Student: The target is thioredoxin from Halobacteria, with the sequence MAATDHDRIVHVDDDSYETAVGDGLVLLDFWAEWCGPCTALGPVVEEHPRLTVAKIDADENEATMEEFGVRSIPTMILFERGEPVEVFAGKVAYPKLERAIEKHA

The starting binder is a nanobody, numbered sequentially along its chain: QVQLVESGGGLVQAGGSLRLSCAASGIKLALFDLAWYRQDPGKQRALVARIFMGGRLLYDDSVKGRFTISRDNAKNTVHLQMNSLKPEDTAVYYCNALQGPQDLDYWGQGTQVTVSS

A model of the two together, with the target as the first chain:
């Protein structure tokens, strides 16, 4: 999903992700073009005004993949004020994702 | 290479205290649920204490009020403060890091705790 669909869905890389996840509530989304089961996040952002989504391309950003031990995609890590609080791997049902976000919103 | 290394075990008299430490390399413990398990000879490992990514704590009933699990994500460590030790606390203690979504499950080599009467 393109970042231009939502103001709070941004693209980050090995150099920028730390700043992007460092404040507030941020969902770091490891994705790739070949990822059939990757989750569309527009609806989630629409329902949660304090949430930012930071999308990071797994094929282009190996250092961040290694740093966070991401072995497969899709993988998402929810950060609260720079600290990881939830990890999601594989196809994730919206209710599970919504509950985790609400718990930390 | 992922490695968890326990330290701080040893021999202590009943009523005493020990602090177990577990240091990790090759993974960021902040992304894991962390636990201490114990193993008696001939038995399966049993949960002693767990600290979840979100900070929630879980203790076996036999150690509540005496043991405290804590994590230090900046130092990449997890600890078990063991107070008011009893002879029945004697066991090998293992550090565990678990991340369900990616099926990651790492264990240390264990550290012996022996509590004498």
């Amino acid at each position: 999903m393109a970042a231009t669909d939502h103001d709070r869905i941004v693209h980050v890389d090995d150099d920028s992700y730390e700043t992007a996840v460092g404040d507030g509530l941020v969902l770091l989304d490891f994705w790739a073009e070949w990822c059939g089961p990757c989750t569309a996040l527009g609806p989630v952002v629409e329902e949660h005004p304090r949430l930012t989504v930071a999308k990071i391309d797994a094929d282009e950003n190996e250092a961040t993949m290694e740093e966070f031990g991401v072995r497969s995609i899709p993988t998402m890590i929810l950060f609260e004020r720079g600290e990881p609080v939830e990890v999601f791997a594989g196809k994730v049902a919206y209710p599970k994702l919504e509950r985790a976000i609400e718990k930390h919103a | 290479q992922v490695q968890l290394v326990e330290s701080g075990g040893g021999l202590v008299q009943a009523g005493g205290s020990l602090r177990l430490s577990c240091a990790a390399s090759g993974i960021k413990l902040a992304l894991f649920d962390l636990a201490w398990y114990r193993q008696d000879p001939g038995k399966q490992r049993a949960l002693v204490a767990r600290i979840f990514m979100g900070g929630r704590l879980l203790y076996d009933d036999s150690v509540k009020g005496r043991f405290t699990i804590s994590r230090d994500n900046a130092k990449n460590t997890v600890h078990l403060q063991m107070n008011s030790l009893k002879p029945e606390d004697t066991a090998v203690y293992y550090c565990n890091a678990l991340q369900g979504p990616q099926d990651l499950d790492y264990w240390g080599q264990g550290t012996q705790v022996t509590v004498s009467s």

All structures and binding effects discussed here are predicted by computer rather than measured. What happens in the first round, with K28→S + Q102→L in the binder?

Tutor: The pair is computed to be unfavorable. In the starting design, our reference, K28 in CDR1 lies against target E67 and F68 and forms a salt bridge with E67. Q102 in CDR3 hydrogen-bonds to the backbone of target G69 and R71. The variant cannot be placed reliably, so its contacts are unknown, but serine lacks the charge and leucine the amide that those interactions use.

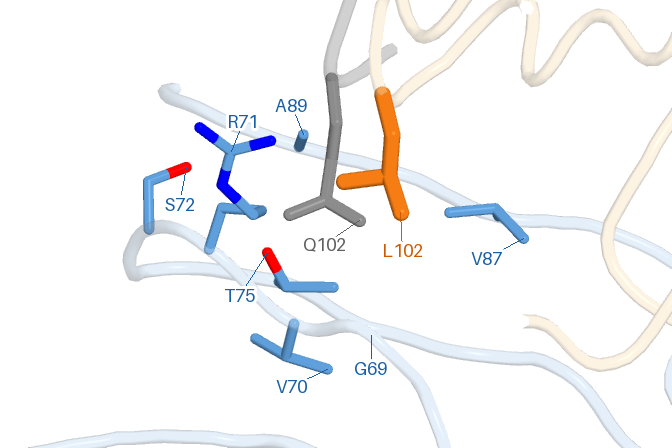
Q102→L is overlaid on the reference pose near target G69 and R71, with the old side chain gray, the new one orange and target residues blue. In every panel, a dashed line is a polar contact in that particular model; the text follows the consensus of the predictions, so the two can differ.

Student: What about P101→L?

Tutor: That gives a much poorer predicted binder. P101 in CDR3 rests on target V87, F88 and A89, while the leucine variant has no dependable pose. Proline is compact and restricts the backbone, so a larger, more flexible residue may crowd the site or alter the loop.

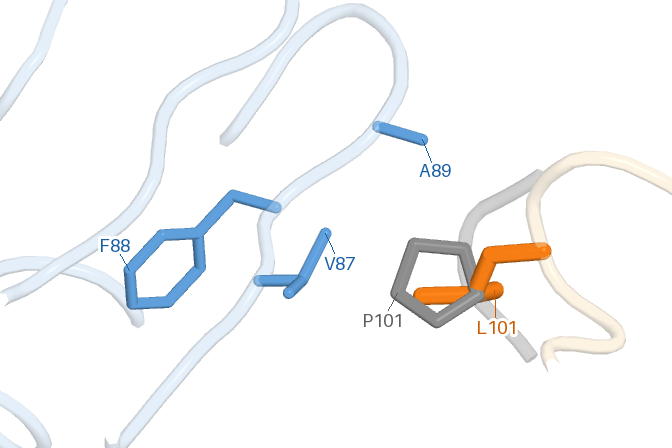
P101→L is shown beside target V87, F88 and A89.

Student: And an aromatic ring there, P101→Y?

Tutor: It is predicted to be strongly deleterious too. No trustworthy structure shows what replaces the proline's contacts. Taken with leucine, it suggests that bulky side chains fit poorly against this stretch of the target.

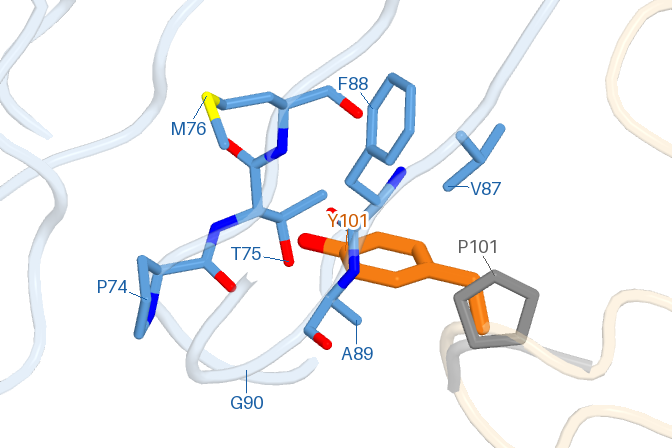
P101→Y is overlaid on the reference pose near target V87, F88 and A89.

Student: How does L31→R + G54→I fare?

Tutor: It is computed to be highly unfavorable. Binder L31 in CDR1 sits in a hydrophobic patch of target F68, I77, P84 and V87, and G54 in CDR2 just grazes target V85. The new arrangement is uncertain. Burying arginine's charge in that patch would probably be costly, but replacing a glycine could also strain CDR2, and this round cannot separate the effects.

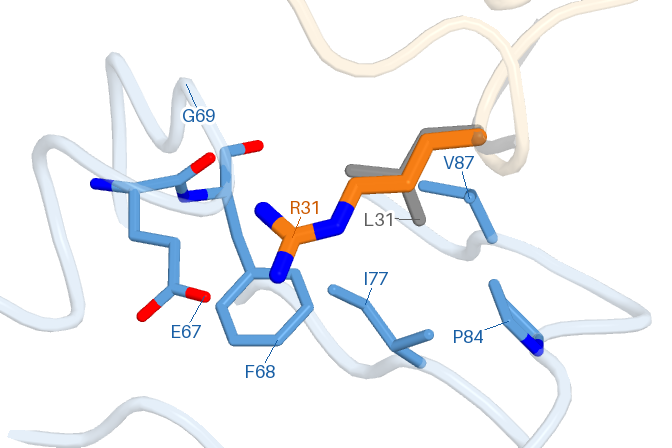
L31→R is overlaid on the reference pose among target F68, I77, P84 and V87.

Student: What comes of Q99→M + Q102→Y?

Tutor: A poorer predicted binder. In the reference CDR3, Q99 leans on target V87 and Q102 bonds to the backbone of target G69 and R71. The variant's position is unresolved. Both side-chain amides are gone, so lost hydrogen bonding is a plausible cause, though either substitution could be responsible.

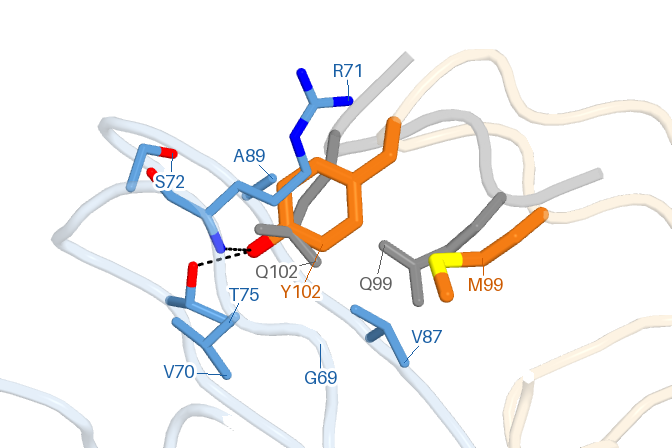
Q99→M + Q102→Y is shown with target G69, R71 and V87.

Student: What does Q102→L do alone?

Tutor: It is predicted to be deleterious. Although the leucine's placement is unclear, its side chain cannot make the glutamine's hydrogen bonds to target G69 and R71. In this version of the loop, apparently nothing makes up for them.

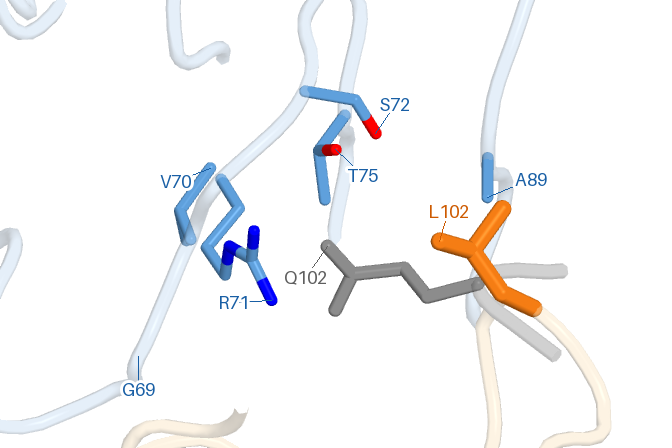
Q102→L is shown near target G69, V70 and R71.

Student: And L104→A?

Tutor: That is computed to be unfavorable. L104 in CDR3 only brushes target G69 and R71, and the variant has no reliable pose, so the contacts do not explain the result. The leucine may help support its own loop.

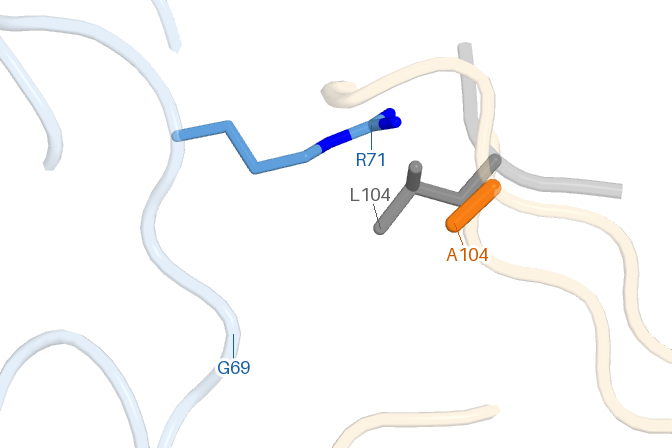
L104→A is shown beside target G69 and R71.

Student: What about Q99→I?

Tutor: The variant is a far poorer predicted binder. Q99 lies against target V87, which might seem to invite a hydrophobic residue, yet no convincing complex emerges with isoleucine. Perhaps its branching next to the backbone disturbs CDR3, but the contacts cannot settle that.

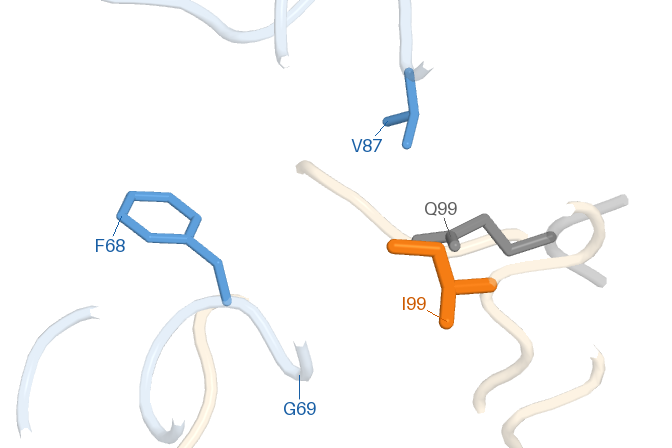
Q99→I is shown with target F68, G69 and V87.

Student: How does K28→Y + P101→L compare?

Tutor: It is predicted to be strongly deleterious, so the starting design remains the reference. The new contacts are uncertain, but tyrosine cannot keep the salt bridge to target E67, and the proline against target V87, F88 and A89 is gone. Since P101→L alone is already very unfavorable, we learn little about the tyrosine.

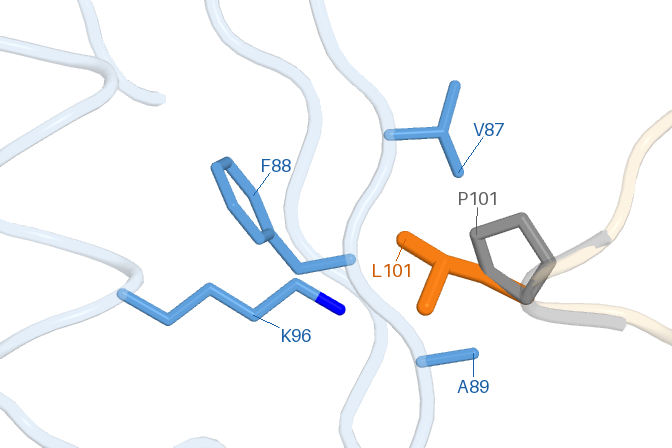
P101→L is overlaid on the reference pose near target V87, F88, A89 and K96.

Student: What happens with L31→V?

Tutor: It is computed to be highly favorable, and the variant becomes the reference. Valine meets the same target residues as leucine: F68, I77, P84 and V87. Elsewhere, binder K28 gains a backbone-to-backbone hydrogen bond with target E67, and N73 in the binder's framework gains a hydrogen bond to target E83. A reasonable inference is that the shorter side chain still covers the hydrophobic patch while letting the nanobody settle closer.

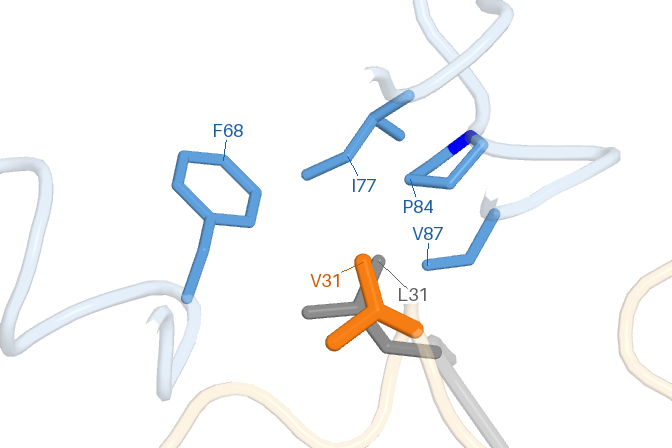
L31→V is shown among target F68, I77, P84 and V87.

Student: With V31 carried forward, what does G26→L + A30→S do?

Tutor: It yields a much poorer predicted binder. In the reference CDR1, G26 is at the edge of contact with target E66, and A30 rests on target P84. The variant's pose is too uncertain to read. Leucine may restrict a turn that needs glycine, or serine's hydroxyl may suit the proline ring less well than alanine's methyl group does.

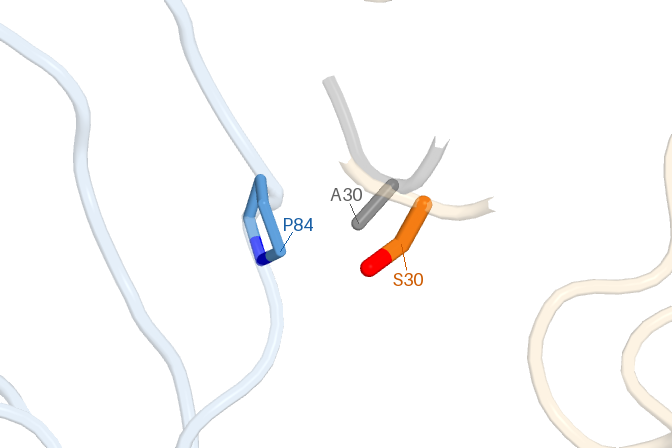
A30→S is shown beside target P84.

Student: And I27→N?

Tutor: That substitution is predicted to be strongly deleterious. I27 in CDR1 lies against target G69, and the asparagine cannot be located with confidence. A polar side chain may give up nonpolar packing that both meets the target and organizes the loop.

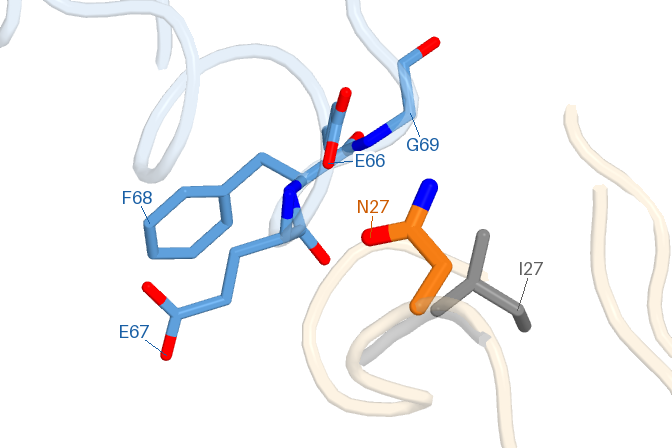
I27→N is overlaid on the reference pose near target E66, E67, F68 and G69.

Student: What about P101→N + Q102→L?

Tutor: The pair is predicted to be beneficial, and both substitutions join V31 in the reference. Where P101 simply rests on target V87, N101 hydrogen-bonds to that residue's backbone. L102 gives up the glutamine's bonds to target G69 and R71 and makes nonpolar contact with V87. Binder L104 also shifts its packing from target R71 to G69.

Target V87 is in a strand, where an exposed backbone can suit a small amide. Since Q102→L alone is unfavorable in the starting design, its effect appears to depend on context, perhaps on N101 or V31. Neither new substitution can take the credit by itself.

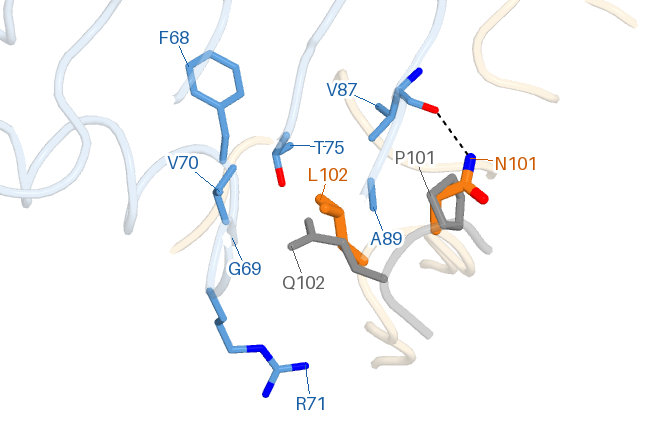
P101→N + Q102→L is shown with target G69, R71, V87 and A89.

Student: From that reference, how does V31→S + L102→Y fare?

Tutor: It is computed to be very unfavorable. In the reference, V31 now contacts target F68 and P84, and L102 contacts target V87. The variant lacks a credible pose. Serine may be too small and polar for the hydrophobic patch, tyrosine may be too large for its site, or both.

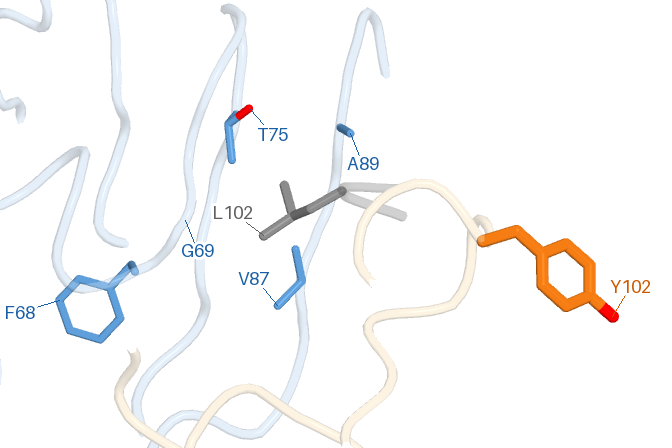
L102→Y is overlaid on the reference pose near target F68, V87 and A89.

Student: What is the effect of K28→I + M53→V?

Tutor: The result is a far poorer predicted binder. I28 keeps the backbone hydrogen bond to target E67 and still lies against E67 and F68, but the salt bridge disappears. In CDR2, M53 stretches along target P84, V85, E86 and V87, whereas V53 reaches only V85. The lost charge and the lost reach are both plausible causes.

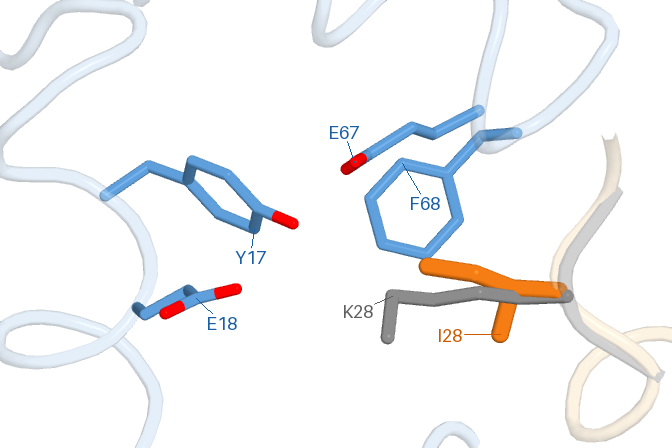
K28→I is shown with target Y17, E18, E67 and F68.

Student: And L102→I?

Tutor: It is predicted to be strongly deleterious. L102 sits against target V87, while I102 only skims target F68, G69, V87 and A89. Binder Y106 gains a hydrogen bond to target R71, evidently without compensating. The two side chains are isomers, so the likely cause is shape, with isoleucine branching closer to the backbone.

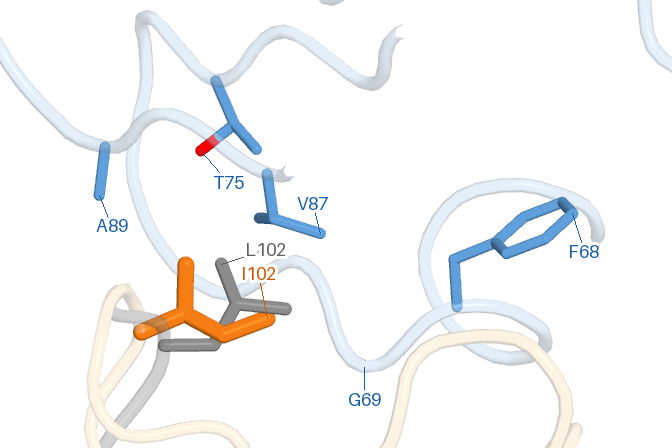
L102→I is shown among target F68, G69, V87 and A89.

Student: Which design is best overall?

Tutor: The one carrying L31→V + P101→N + Q102→L. It is a far better predicted binder than the start, and its interface is modelled with moderate confidence. Its sequence is QVQLVESGGGLVQAGGSLRLSCAASGIKLAVFDLAWYRQDPGKQRALVARIFMGGRLLYDDSVKGRFTISRDNAKNTVHLQMNSLKPEDTAVYYCNALQGNLDLDYWGQGTQVTVSS

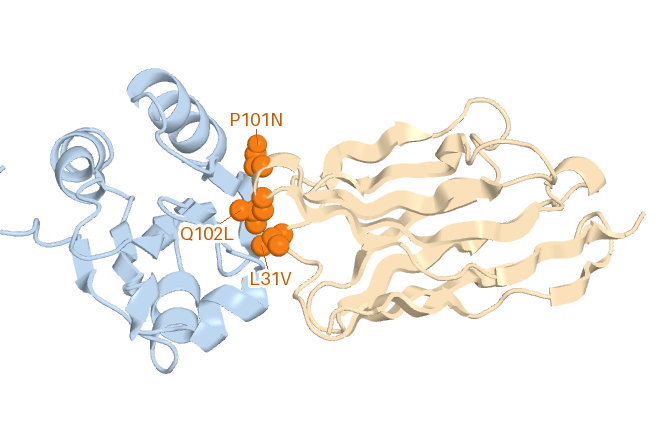
The whole final complex is shown with the target pale blue, the binder pale orange and the side chains that differ from the start as orange spheres.

Student: So what does this target want from a binder?

Tutor: The predictions favor closely fitted nonpolar side chains over target F68, P84 and V87. In the binder, that means a compact valine at 31, leucine at 102 when paired with asparagine at 101, and probably alanine at 30 and a long methionine at 53. Polar contacts surround this patch: binder K28 offers a positive charge and a backbone bond to target E67, binder N73 bonds to target E83, and binder N101 bonds to the backbone of target V87.

They also favor keeping the binder's I27, Q99 and L104, and avoiding bulky residues at 101 and isoleucine at 99 or 102. Charged or polar residues at 31, loss of the charge at 28 and a shorter residue at 53 look unfavorable too, though that evidence comes only from paired substitutions.